# Minibinder design against a stress-response A/B barrel protein

The target was a stress-response A/B barrel domain-containing protein from an Actinomycetes bacterium, possibly a single domain of the full protein. Its binding site was a largely helical surface of small nonpolar side chains and scattered acidic ones.

Target sequence: MIRRIVLFKKKAEASKEEFQTAVEALAPLDKRIPDIASWWVSVNVGKDGLWDAALAADFKDASALAIYNDHPEHVAVATVIAGVSEFAVFDAEI

Starting binder, 64 residues: SEEEMIEKAKRVLRKYPEYFDVFKDLITKELKKIPDENAPRAIYLQRLLKELEEVNKEMEAKAQ

Backbone model:
């Protein structure tokens, strides 16, 4: 099982509303993309965090993760988020 | 980077050209929310859409 963590940092020039709307477009992707074992996305409610939002997703193996990486539904949302956010991605075996 | 994301979107659209409307609809919806067409986000989205339209035109031509 592979767990992907993505941390999002809003770009200075983007509004909080633009950022939140773009990140919220991630929420339904587990219903649109097959083979996602778990899916969680949220804005950061902590006052001291560097990061403005996070995603956690689980995939059966590296093959399922690779299919997700190139899935058009995921890439479409990710390319829009790239206009309002920097990303950091971390993959762990669990 | 924005450049890397645009290139990834183009590669994915070449592999799955039937998804062009998914990209177009999302990008144009977001563009309509931005009143200043010269804002950095609007410029980025306009470039992304233009690049993907060019890929879609190429893929439609090859599908013959």
């Amino acid at each position: 099982m592979i767990r992907r963590i993505v941390l999002f940092k809003k770009k200075a020039e983007a509004s909080k509303e633009e950022f939140q709307t773009a990140v919220e477009a991630l929420a339904p992707l587990d219903k649109r993309i097959p083979d996602i074992a778990s899916w969680w996305v949220s804005v950061n409610v902590g006052k001291d965090g560097l990061w403005d939002a996070a995603l956690a997703a689980d995939f059966k193996d590296a093959s399922a993760l690779a299919i997700y990486n190139d899935h058009p539904e995921h890439v479409a949302v990710a390319t829009v988020i790239a206009g309002v956010s920097e990303f950091a991605v971390f993959d762990a075996e669990i | 980077s924005e450049e890397e994301m645009i290139e990834k979107a183009k590669r994915v659209l070449r592999k799955y050209p039937e998804y062009f409307d998914v990209f177009k609809d999302l990008i144009t919806k977001e563009l309509k929310k931005i009143p200043d067409e010269n804002a950095p986000r609007a410029i980025y989205l306009q470039r992304l859409l233009k690049e993907l339209e060019e890929v879609n035109k190429e893929m439609e031509a090859k599908a013959q």

Much of the site lay between the target's Asn69 and Val84, with more around Glu18. Each candidate carried one binder substitution and was compared with the template, the best design up to that point. All structures and binding effects were computed, and none was tested in the laboratory.

## p.Val12Leu

With p.Val12Leu, the candidate was expected to be a much weaker binder. The binder's Val12, in helix 1, had rested against the target's Asp70, Pro72 and Val75. The leucine variant could not be placed reliably, suggesting little room for a longer side chain.

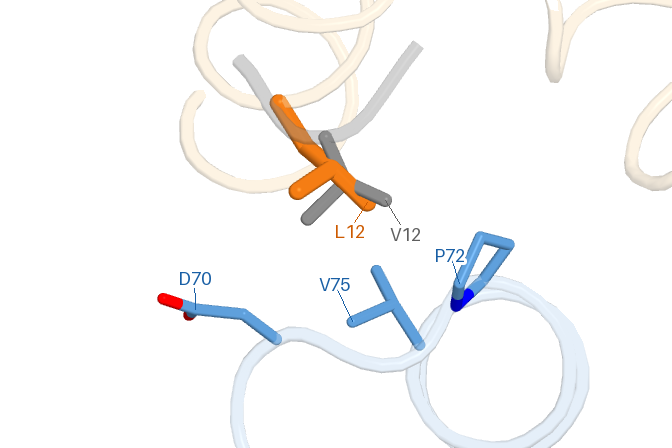
Binder p.Val12Leu near target Asp70, Pro72 and Val75, with the old side chain gray, the new one orange and target residues blue. These views use one predicted model apiece and draw its polar contacts as dashes; the text counts only contacts that most of the models share.

## p.Tyr19Leu

A much weaker binder was predicted for p.Tyr19Leu. From the loop after helix 1, the binder's Tyr19 had lain against the target's Pro72 and Glu73. Leucine gave no dependable pose. Aromatic rings stack well on proline, and a branched aliphatic chain may have been a poor replacement.

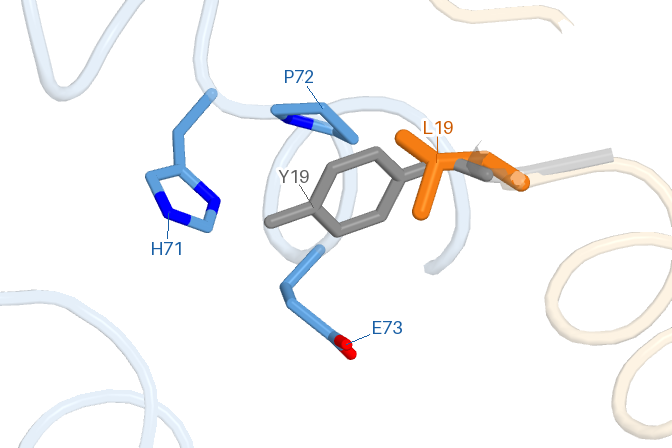
Binder p.Tyr19Leu beside target His71, Pro72 and Glu73.

## p.Tyr16Trp

The p.Tyr16Trp candidate was expected to be a weaker binder. At this binder loop position, both tyrosine and tryptophan touched the target's Pro72. The larger ring gained no new partner, and the contacts did not explain the decline.

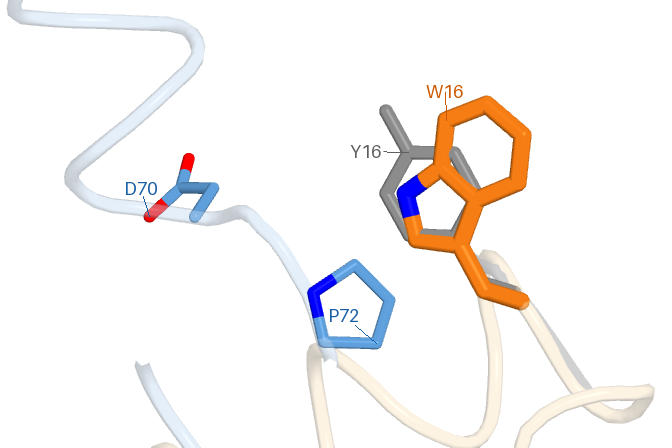
Binder p.Tyr16Trp with target Asp70 and Pro72.

## p.Leu26Phe

Introducing p.Leu26Phe was expected to make a far weaker binder. The binder's Leu26, in helix 2, had covered the target's Ala76, Val77 and Val80. Phenylalanine kept these and reached the target's Ala25, but binder Val22 lost target Glu73. The bulky ring may have disturbed how the helix sat.

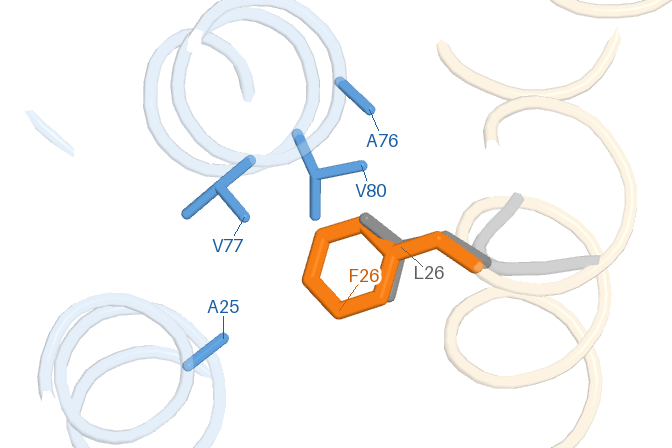
Binder p.Leu26Phe among target Ala25, Ala76, Val77 and Val80.

## p.Ile34Leu

For p.Ile34Leu, the expectation was a weaker binder. Both isomers, in the binder's loop after helix 2, only grazed the target's Glu18, so the contacts offered no explanation.

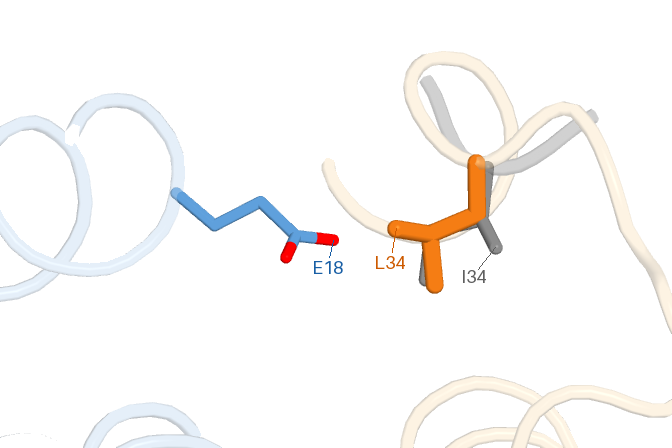
Binder p.Ile34Leu near target Glu18.

## p.Tyr19Met

The p.Tyr19Met substitution was expected to yield a much weaker binder. Where the binder's tyrosine had met the target's Pro72 and Glu73, methionine left the complex without a convincing arrangement. Its flexible chain apparently could not stand in for a rigid, flat ring.

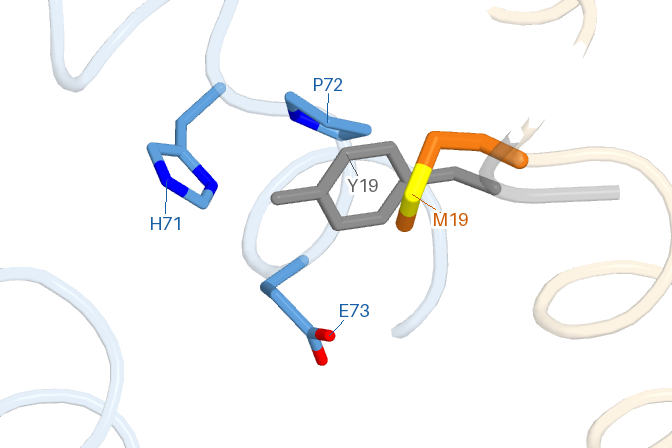
Binder p.Tyr19Met with target His71, Pro72 and Glu73.

## p.Tyr19Val

With p.Tyr19Val came the prediction of a far weaker binder. No reliable pose remained to replace the binder tyrosine's packing on target Pro72 and Glu73. Leucine, methionine and valine had all fared alike, implying that hydrophobicity alone was insufficient here.

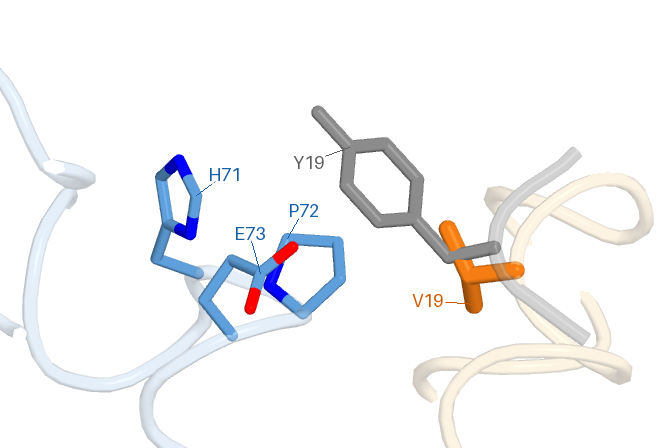
Binder p.Tyr19Val beside target His71, Pro72 and Glu73.

## p.Phe23Tyr

The p.Phe23Tyr candidate was expected to be a comparable binder, and the template was kept. In helix 2, the binder's Phe23 had contacted the target's Val75 and Ala76. Tyrosine packed on target Pro72 and Ala76 and hydrogen-bonded to the Pro72 backbone.

Binder Lys8 added a hydrogen bond to target Asn69, and binder Arg11 a salt bridge to target Asp70. However, binder Tyr19 and Val22 left target Glu73, and binder Leu26 left target Val77. Gains and losses seemingly cancelled.

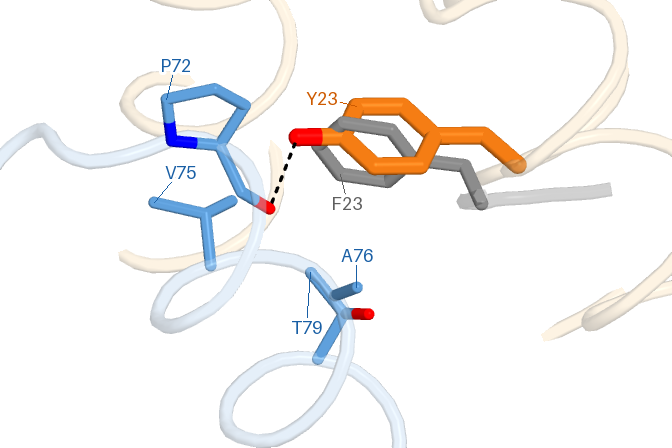
Binder p.Phe23Tyr among target Pro72, Val75, Ala76 and Thr79.

## p.Phe23Leu

A weaker binder was expected from p.Phe23Leu. Leucine retained the target's Val75 and Ala76 and added Pro72. Elsewhere, the binder's Glu2, Met5 and Lys15 gained target Gly83, Phe87 and Asp70, respectively. But binder Lys8 lost its packing on target Val75, and binder Val12 and Tyr16 came off target Pro72. The aromatic ring may have helped seat these neighbors.

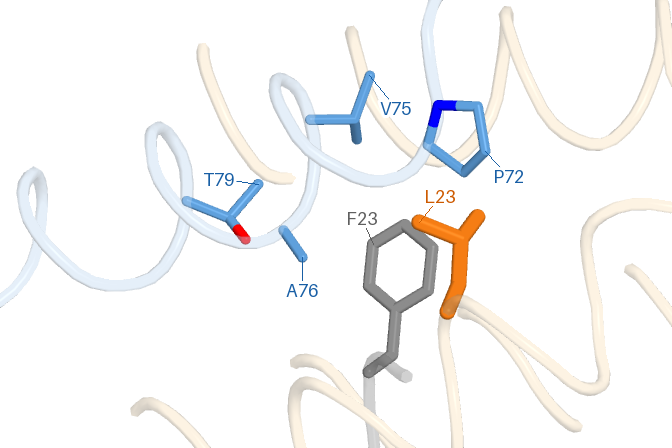
Binder p.Phe23Leu with target Pro72, Val75, Ala76 and Thr79.

## p.Val12Tyr

The design carrying p.Val12Tyr was expected to be a much weaker binder. The binder valine's fit against target Asp70, Pro72 and Val75 gave way to an uncertain pose. As with leucine, extra bulk was the likely problem.

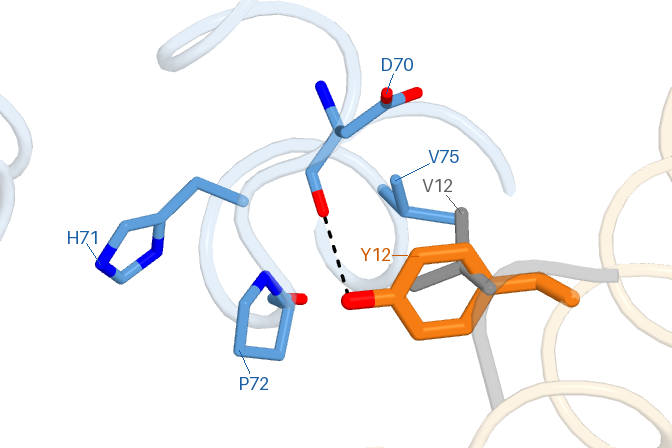
Binder p.Val12Tyr near target Asp70, His71, Pro72 and Val75.

## p.Ala9Leu

Modeling p.Ala9Leu pointed to a far weaker binder. The binder's Ala9, in helix 1, had only brushed the target's Val75 and Thr79, and the leucine variant had no trustworthy placement. Light contact did not necessarily mean spare room.

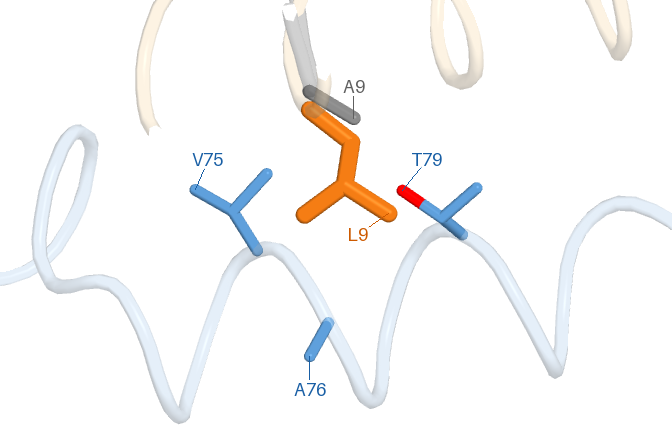
Binder p.Ala9Leu facing target Val75, Ala76 and Thr79.

## p.Leu26Gln

The p.Leu26Gln candidate was expected to be a much stronger binder and became the template. Glutamine kept leucine's contacts with the target's Ala76 and Val77 but released Val80. Further along helix 2, the binder's Ile27 picked up target Val80, binder Lys29 reached target Thr21, and binder Glu30 met target Glu18. Binder Arg41 lost target Val84.

No hydrogen bond from the glutamine to the target appeared. Its slimmer, flexible chain may have let the helix settle in a way that leucine and phenylalanine did not.

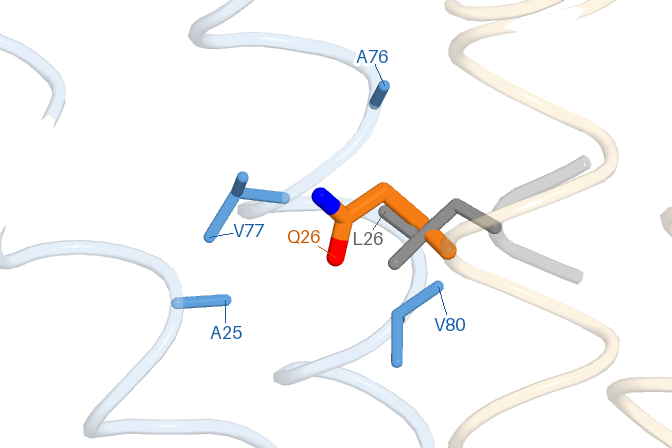
Binder p.Leu26Gln among target Ala25, Ala76, Val77 and Val80.

## p.Lys29Ala

Against the new template, p.Lys29Ala was expected to give a far weaker binder. The binder's Lys29 had leaned on the target's Thr21, whereas alanine held no lasting contact. Although binder Val12 regained target Asp70, the binder's Ile27, Glu30 and Lys33 lost target Val80, Glu18 and Glu17, respectively. The long lysine may have steadied this end of helix 2.

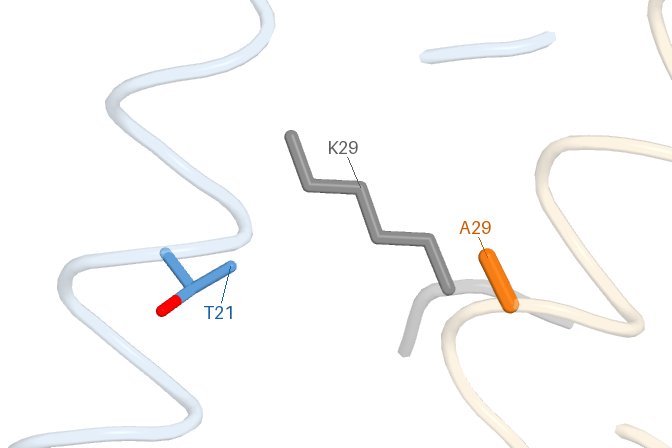
Binder p.Lys29Ala opposite target Thr21.

## p.Lys29Gln

A much weaker binder was also the prediction for p.Lys29Gln. Glutamine did not maintain lysine's contact with target Thr21, and the binder's Gln26, Ile27 and Glu30 parted from target Val77, Val80 and Glu18, respectively. Both replacements removed length and positive charge, either of which could have mattered near the target's acidic residues.

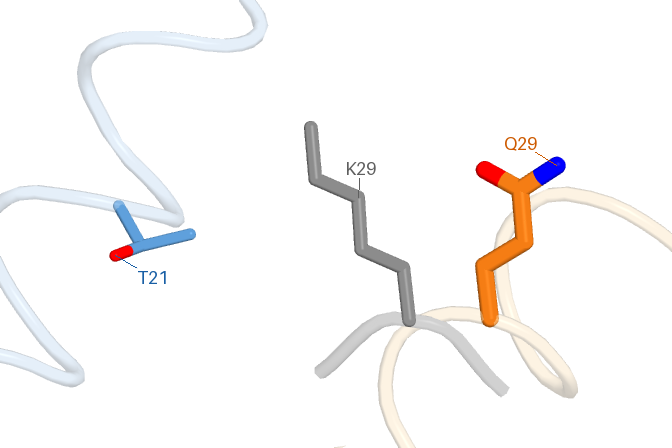
Binder p.Lys29Gln near target Thr21.

## p.Glu2Leu

With p.Glu2Leu, the design was expected to be a stronger binder, and it became the template. The binder's Glu2, early in helix 1, had formed a salt bridge with target Lys11 in the starting design but now scarcely reached it. Leucine instead packed on target Ala82, plausibly a better use of the position.

Binder Tyr19 also gained target His71, while binder Ile27 and Leu48 lost target Val80 and Thr79, respectively.

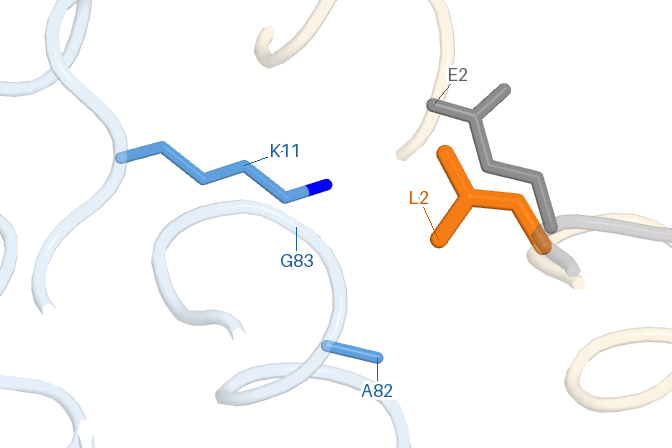
Binder p.Glu2Leu with target Lys11, Ala82 and Gly83.

## p.Phe23Lys

The p.Phe23Lys variant was expected to be a far weaker binder. In the template, the binder's Phe23 covered the target's Pro72, Val75 and Ala76, but with lysine the pose became unreliable. Losing the ring and placing a charge on this nonpolar patch were probably both costly.

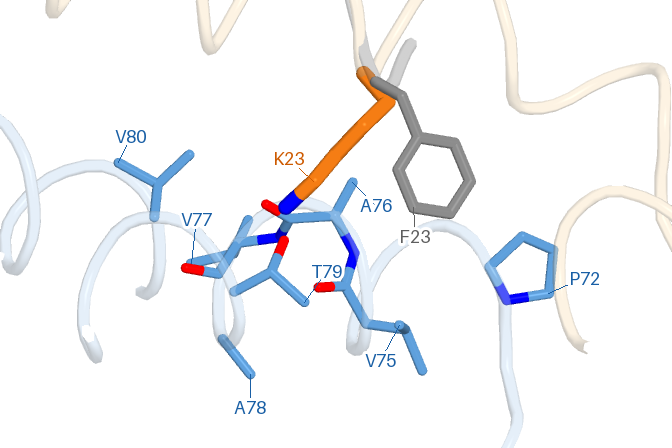
Binder p.Phe23Lys, laid onto the earlier design's pose, with target Pro72 and Val75 through Val80.

## p.Ala9Ile

For p.Ala9Ile, a much weaker binder was expected. The binder alanine's light touch on target Val75 and Thr79 was replaced by no credible pose. Together with the leucine result, this suggested crowding at the interface or within the binder itself.

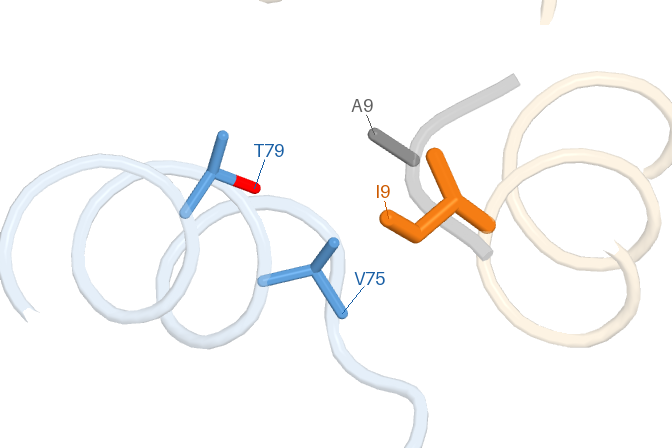
Binder p.Ala9Ile facing target Val75 and Thr79.

## p.Glu30Val

The p.Glu30Val substitution was expected to produce a stronger binder and was carried forward. The binder's Glu30, in helix 2, had packed on target Glu18 and Val80 and hydrogen-bonded to the backbone of target Ala22. Valine gave up that bond and packed on target Thr21, Ala22 and Val80.

Binder Ile27 and Leu48 recovered target Val80 and Thr79, respectively, though binder Lys33 lost target Glu18. A compact nonpolar group probably suited this spot better than an acid beside another acid.

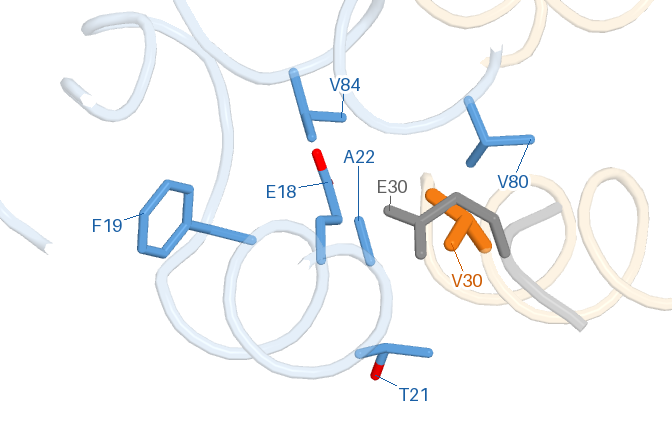
Binder p.Glu30Val among target Glu18, Phe19, Thr21, Ala22, Val80 and Val84.

## p.Arg11Glu

An about equally strong binder was expected from p.Arg11Glu, so the template stayed. Neither side chain at this helix 1 position engaged the target consistently, which may explain why reversing the charge mattered little. Binder Lys8 lost its hydrogen bond to the backbone of target Asn69 without evident cost.

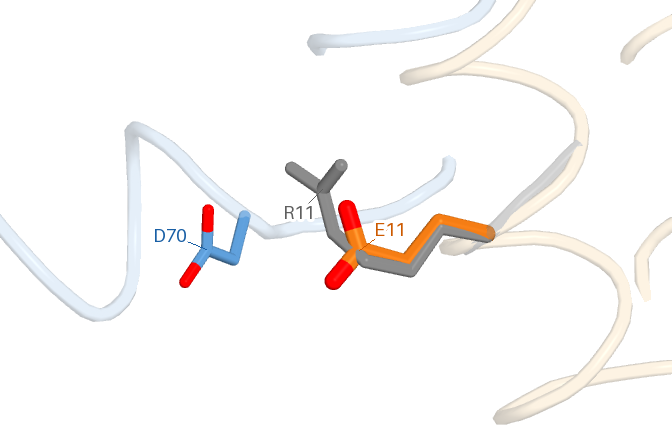
Binder p.Arg11Glu near target Asp70.

## Final design

The best design combined p.Leu26Gln, p.Glu2Leu and p.Glu30Val. It was expected to be a much stronger binder than the starting design, and its interface was modeled with confidence.

Final sequence: SLEEMIEKAKRVLRKYPEYFDVFKDQITKVLKKIPDENAPRAIYLQRLLKELEEVNKEMEAKAQ

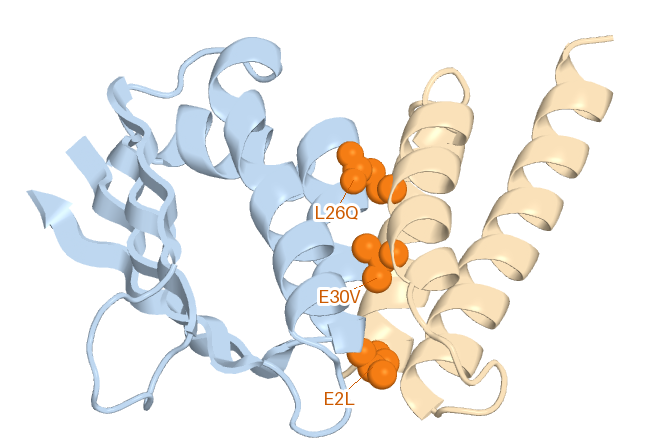
The whole final complex, with the target pale blue, the binder pale orange and side chains that differ from the start as orange spheres.

## What the predictions favored

Around the target's Pro72, Val75 and Ala76, the predictions favored aromatic rings from the binder: tyrosine at 16 and 19, and phenylalanine or tyrosine at 23. Beside these, they favored small side chains, alanine at binder position 9 and valine at 12.

Along binder helix 2, the preferred residues were Gln26 over target Ala76 and Val77, Lys29 against target Thr21, and Val30 on target Thr21, Ala22 and Val80. In helix 1, binder Leu2 was favored against target Ala82. Binder Met5, Lys8, Lys33, Arg41 and Tyr44 also supported the modeled interface, through packing, salt bridges or backbone hydrogen bonds, but were never varied.

The predictions argued against enlarging binder positions 9, 12, 16 or 26, removing the rings at 19 or 23, shortening and neutralizing Lys29, or exchanging Ile34 for leucine. Acids at binder positions 2 and 30 did less well than nonpolar side chains matched to the nearby target surface.